Engineer: The target is a TPR repeat protein from Crocosphaera watsonii, or possibly one domain of it: MGLGLNYHEMQQSSTALEYYQEALPIAQQSGDRRVVGAALNNMGASYQSLGQYQEALTYYERALPITQQVDKPADIAKTLNNIGEINSIIGEQDNALQYYQEALYMAQKVGDPLLEQKILNNIAQIGD

The starting design is a 63-residue minibinder: SSRREDEAEEEALRREYLRIIKELIDVQQGGDPGDPETRRRIAELFAELARVLRRLREVARRR

How does it sit?

Analyst: Every structure and binding effect here is predicted by computation, and none is measured in a laboratory. The binder lays two helices against a largely helical surface. On the first, Tyr17, Leu18, Ile21 and Ile25 cover a mostly nonpolar patch that includes the target's Tyr19, Tyr20, Ala23, Ile26 and Val35. Binder Lys22 and Asp26 form salt bridges with target Asp32 and Arg34, respectively. On the second helix, Phe46, Leu49, Ala50 and Leu53 gather around the target's Tyr19.

Engineer: What happens with p.Leu24Val and p.Leu49Tyr in the binder?

Analyst: The pair brings a large predicted loss. In the parent sequence, Leu24 grazes target Tyr20 and Leu49 rests against target Tyr19. The mutant cannot be placed reliably, so its contacts are unknown. Tyrosine may crowd the interface, and valine favors helices less than leucine does, but either could be responsible.

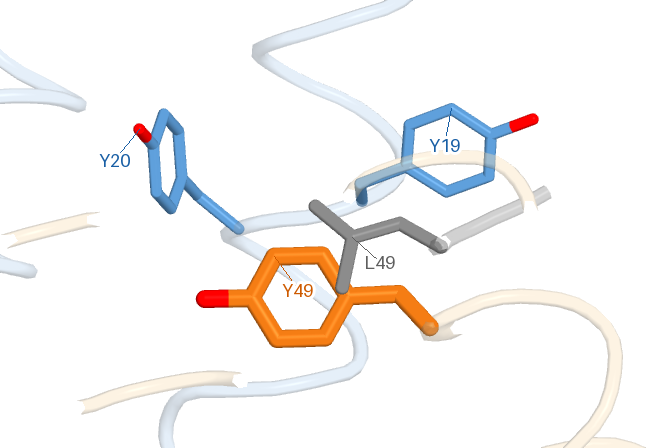
Binder p.Leu49Tyr beside target Tyr19 and Tyr20, with the old side chain gray, the new one orange and the target's residues blue. Here and below, any dashes link polar atoms that lie close in one sampled model; a bond that most other predictions lack is treated as absent in the text.

Engineer: And p.Leu49Ala with p.Ala60Arg, both on the second helix?

Analyst: That is a predicted gain, and both enter the parent sequence. Ala49 still meets target Tyr19, suggesting that a small side chain suffices there. Arg60 just reaches target Ile26, where alanine has no lasting contact. Binder Gln29 moves its hydrogen bond from target Asp75 to Asn42, and binder Arg39 gains a backbone hydrogen bond with target Gln12, although a salt bridge to target Glu18 disappears. Neither mutation can take sole credit.

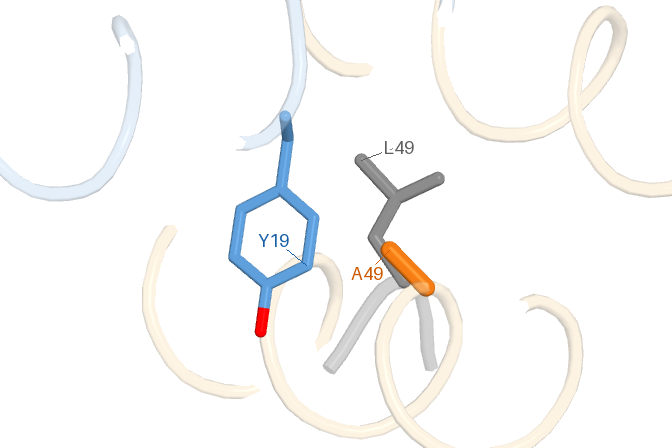
Binder p.Leu49Ala beside target Tyr19.

Engineer: What about p.Leu18Tyr with p.Ile21Val, on the first helix?

Analyst: They are predicted to be severely damaging. The parent's Leu18 lies against target Ile26 and Ala27, and its Ile21 against target Tyr19, Tyr20 and Ala23. No dependable arrangement emerges for the mutant. Plausibly tyrosine is too bulky for one site while valine underfills the other.

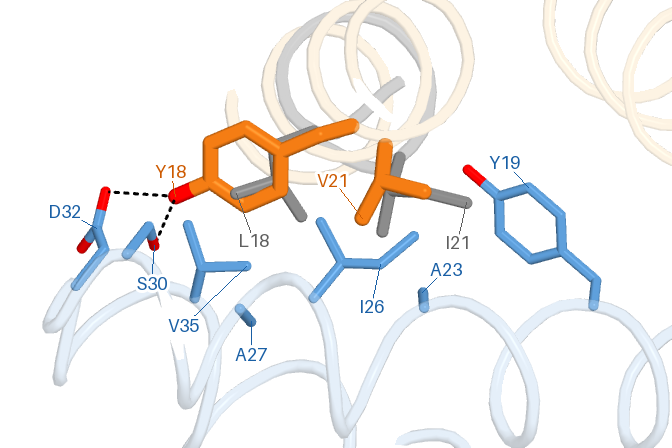
Binder p.Leu18Tyr and p.Ile21Val with target residues including Tyr19, Ala23, Ile26 and Ala27.

Engineer: How do p.Arg39Lys and p.Leu53Met fare on the second helix?

Analyst: The predicted loss is large. Arg39 touches target His8 and has the backbone hydrogen bond with Gln12, whereas lysine keeps neither despite its matching charge. Met53 extends leucine's contact with target Glu22 to Glu18 and Tyr19. Two salt bridges appear elsewhere, but binder Ile21 and Gln28 lose packing against target Tyr19 and Tyr20, respectively, which may outweigh the additions.

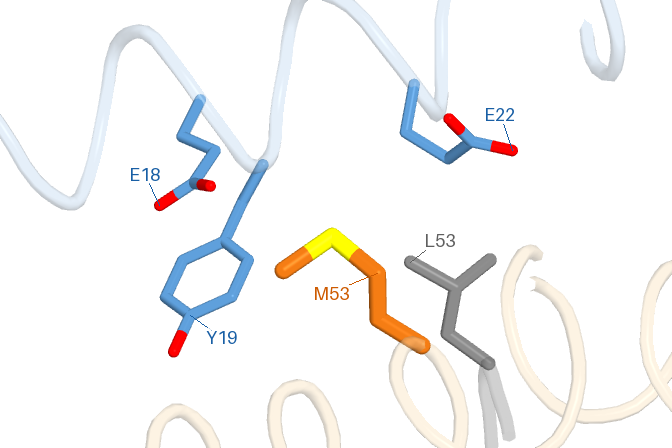
Binder p.Leu53Met with target Glu18, Tyr19 and Glu22.

Engineer: What does p.Lys22Gly do alone?

Analyst: It is predicted to be advantageous and joins the parent sequence. Lysine pairs with target Asp32 and leans on Val35, while glycine holds no steady contact. The contacts don't explain this, especially as glycine usually destabilizes a helix. The salt bridge appears dispensable, perhaps because immobilizing a long, charged side chain has its own cost.

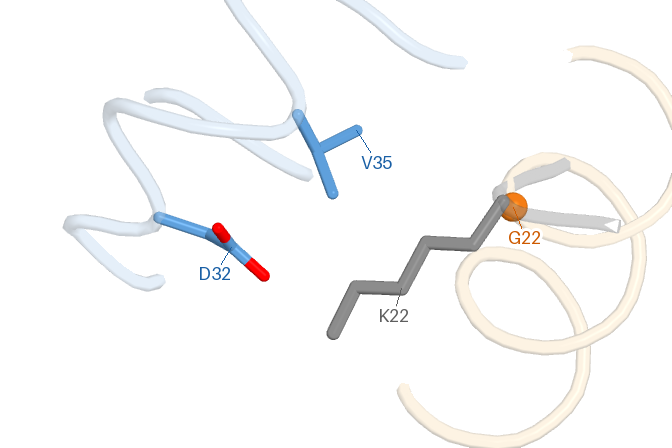
Binder p.Lys22Gly with target Asp32 and Val35.

Engineer: And the mutant carrying p.Ile25Leu and p.Arg39Leu?

Analyst: It shows a large predicted loss. Ile25 contacts target Tyr20, Ala38 and Ala39, and leucine trades the last of these for Val35 and Asn42. Leu39 gives up arginine's hold on target His8 and Gln12. Binder Ile21, Gln28 and Gln29 lose the same contacts as in the Lys39 mutant. That casts suspicion on replacing Arg39, though neither mutant isolates it.

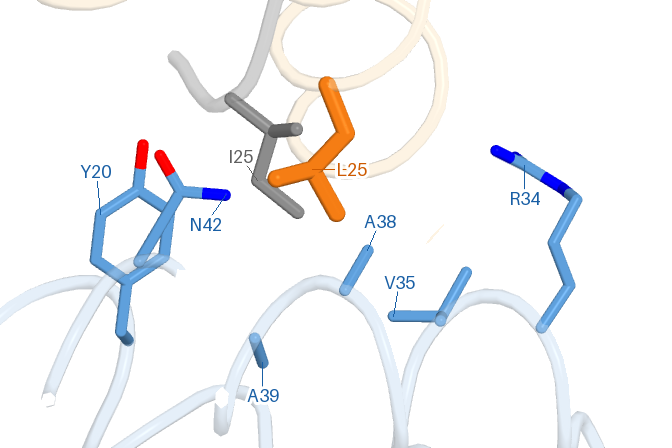
Binder p.Ile25Leu with target residues including Tyr20, Val35, Ala38, Ala39 and Asn42.

Engineer: What comes of p.Ile25Ala with p.Gln29Leu?

Analyst: The pair is predicted to be tolerated, with about no change, and is not carried forward. Ala25 stays against target Tyr20 and Ala38, lets go of Ala39 and adds a backbone hydrogen bond with Tyr20. Leu29 cannot make glutamine's hydrogen bond to target Asn42 and instead rests on Asp75 and Lys78. These exchanges may roughly cancel.

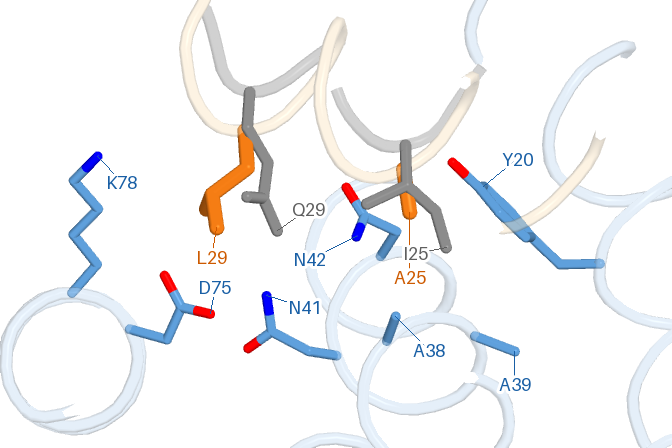
Binder p.Ile25Ala and p.Gln29Leu with target residues including Tyr20, Ala38, Asn42, Asp75 and Lys78.

Engineer: How about p.Tyr17Ile, on the first helix?

Analyst: That mutation is predicted to be highly damaging. Tyrosine spans target Tyr19, Glu22, Ala23 and Ile26 and hydrogen-bonds to the backbone of Tyr19. Isoleucine has a backbone hydrogen bond there too, but covers only Ala23 and Ile26. The binder shifts, and its residues 21, 24 and 25 lose their packing against target Tyr20. The broad ring seems to position the whole helix.

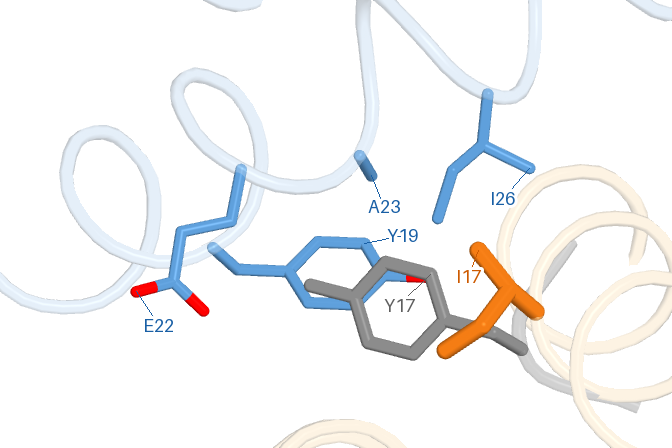
Binder p.Tyr17Ile with target Tyr19, Glu22, Ala23 and Ile26.

Engineer: And p.Arg15Ile, on the same helix?

Analyst: It gives a predicted loss. Neither side chain has a lasting contact with the target, so the interface offers no explanation. A branched, nonpolar residue may simply suit an exposed helical position less well than arginine.

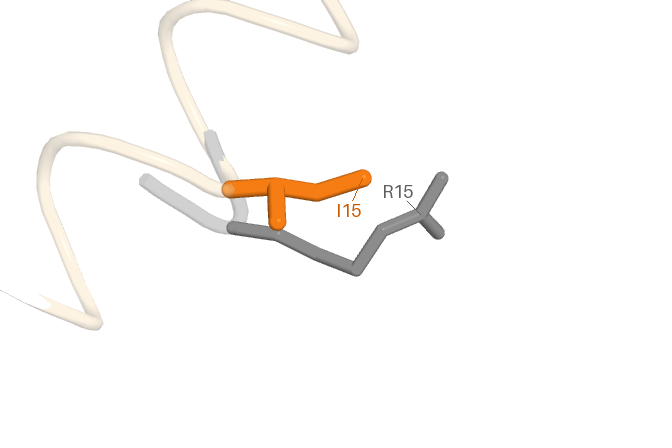
Binder p.Arg15Ile, with no target residue near enough to draw.

Engineer: What about p.Ile25Ala with p.Arg63Leu?

Analyst: Together they give a predicted gain, and the parent sequence takes both. Isoleucine's packing against target Tyr20, Ala38 and Ala39 gives way to backbone hydrogen bonds with Tyr20 and Asn42, perhaps because alanine lets those polar side chains approach the helix. Residue 63, at the binder's tail, engages the target in neither form. Still, Ala25 is neutral alongside Leu29, so the gain cannot be assigned to it alone.

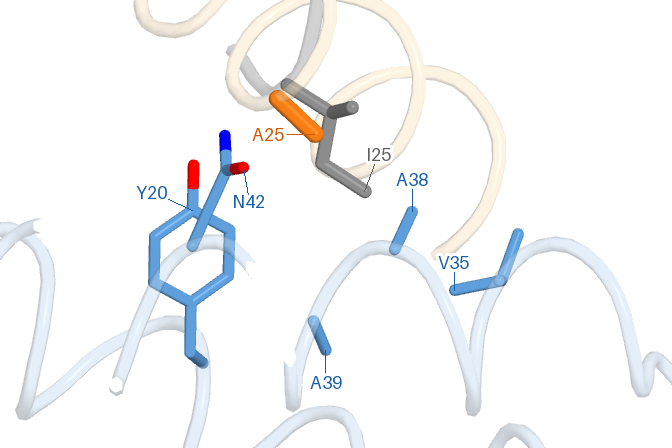
Binder p.Ile25Ala with target Tyr20, Val35, Ala38, Ala39 and Asn42.

Engineer: How does p.Leu18Met fare by itself?

Analyst: A large predicted loss follows. Methionine retains leucine's contacts with target Ile26 and Ala27 and adds Ala23 and Val35, but binder Asp26 loses its salt bridge to target Arg34. Touching more residues need not mean fitting better, and leucine's compact branched shape may suit this patch better than a flexible chain.

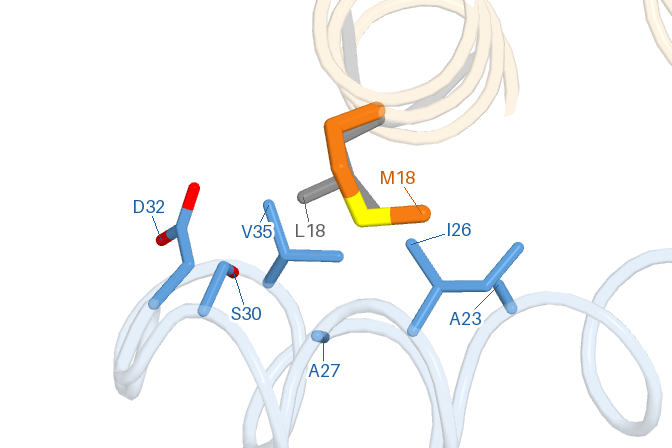
Binder p.Leu18Met with target residues including Ala23, Ile26, Ala27 and Val35.

Engineer: And p.Leu18Tyr combined with p.Asp26Gly?

Analyst: The combination is predicted to be very damaging. The binder sits differently, with Tyr18 off leucine's site on target Ile26 and Ala27, and Gly26 lacking the charge that pairs aspartate with target Arg34. Neither finds a steady new partner. Added bulk and the missing salt bridge could both contribute.

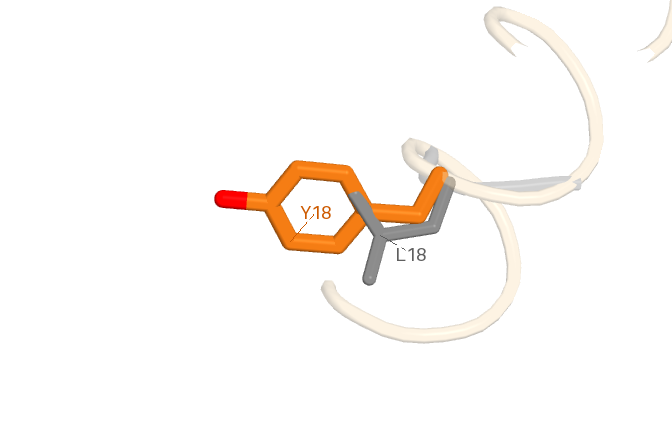
Binder p.Leu18Tyr, with the parent overlaid on the mutant's pose and no target residue near enough to draw.

Engineer: What if p.Leu18Tyr comes with p.Gly22Lys?

Analyst: The result is a heavy predicted loss. Leu18's contacts with target Ile26 and Ala27 are again at stake, while Gly22 has none to lose, and the mutant's placement is too uncertain to describe. Restoring lysine reverses an earlier predicted gain, so tyrosine may not be the only cause.

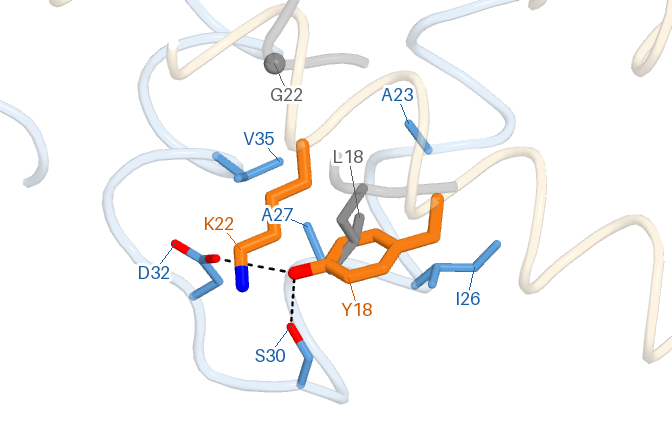
Binder p.Leu18Tyr and p.Gly22Lys with target residues including Ile26, Ala27, Asp32 and Val35.

Engineer: How do p.Leu18Tyr and p.Ile21Val behave in the current parent sequence?

Analyst: Here too they are predicted to be severely damaging. The binder adopts another orientation, in which neither new residue keeps hold of the target. The parent's leucine and isoleucine together cover target Tyr19, Tyr20, Ala23, Ile26 and Ala27, and the intervening mutations apparently cannot compensate for disturbing that fit.

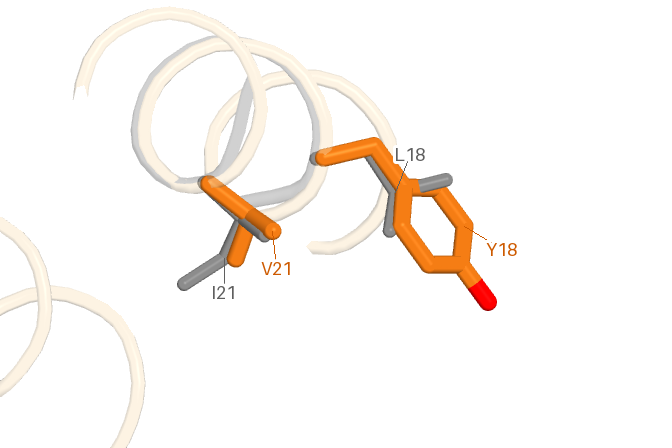
Binder p.Leu18Tyr and p.Ile21Val, with the parent overlaid on the mutant's pose and no target residue near enough to draw.

Engineer: What about p.Leu18Phe with p.Arg39Lys?

Analyst: This mutant has a large predicted loss and no trustworthy placement. It alters both the leucine on target Ile26 and Ala27 and the arginine bonded to target Gln12. Phenylalanine lacks tyrosine's hydroxyl, hinting that ring bulk is the trouble, but Lys39 also appears in an earlier losing mutant and clouds that reading.

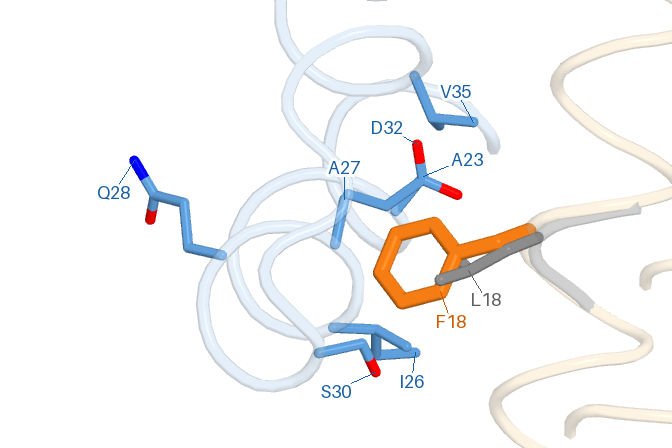
Binder p.Leu18Phe overlaid on the parent's pose, with target residues including Ala23, Ile26, Ala27 and Val35.

Engineer: And p.Leu24Pro with p.Ile42Phe, one on each helix?

Analyst: They are predicted to be strongly damaging. Phe42 meets target Gln12 as isoleucine does, but Pro24 drops leucine's contact with target Tyr20. Binder Ala25 loses both backbone hydrogen bonds, and binder Ile21 leaves target Tyr19, although Arg39 gains a salt bridge to target Glu9. Proline lacks the amide hydrogen a helix needs, so local distortion is plausible, without clearing Phe42.

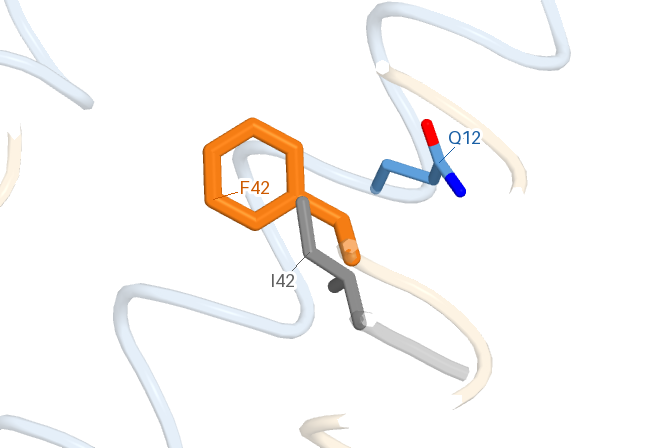
Binder p.Ile42Phe beside target Gln12.

Engineer: Which design comes out best overall?

Analyst: The one carrying p.Lys22Gly, p.Ile25Ala, p.Leu49Ala, p.Ala60Arg and p.Arg63Leu, which shows a large predicted gain over the start and a confidently modelled interface. Its sequence is: SSRREDEAEEEALRREYLRIIGELADVQQGGDPGDPETRRRIAELFAEAARVLRRLREVRRRL

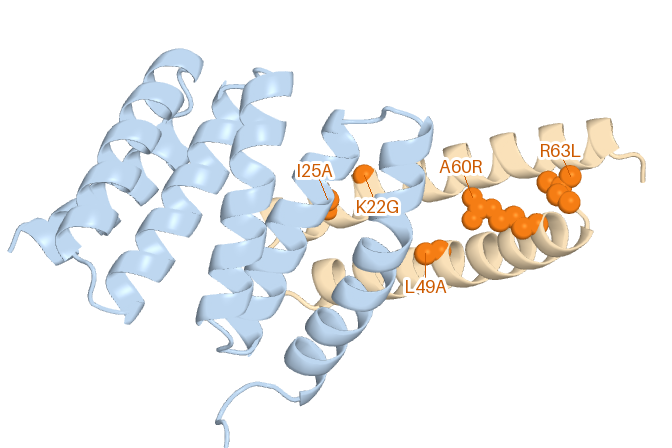
The whole final complex, with the target pale blue, the binder pale orange and side chains that differ from the start as orange spheres.

Engineer: So what does this target want from a binder?

Analyst: The predictions favor a closely fitted nonpolar core on the first helix: a broad tyrosine at 17, leucine at 18 against target Ile26 and Ala27, and probably isoleucine at 21 against target Tyr19, Tyr20 and Ala23. On the second helix, Phe46, Leu53 and small alanines at 49 and 50 surround target Tyr19. Polar contacts border this core, with binder Asp26 paired to target Arg34, Gln28 bonded to target Tyr20 and Arg39 to target Gln12. Small residues suit binder position 22 and perhaps 25, where alanine makes backbone hydrogen bonds with target Tyr20 and Asn42.

The predictions argue against isoleucine at binder positions 15 and 17 and methionine at 18. From paired mutations only, they also discourage aromatic rings at 18 or 49, valine or proline at 24, and replacing Arg39. They favor preserving the fit around the target's Tyr19, Tyr20 and Ile26 over simply adding contacts or salt bridges.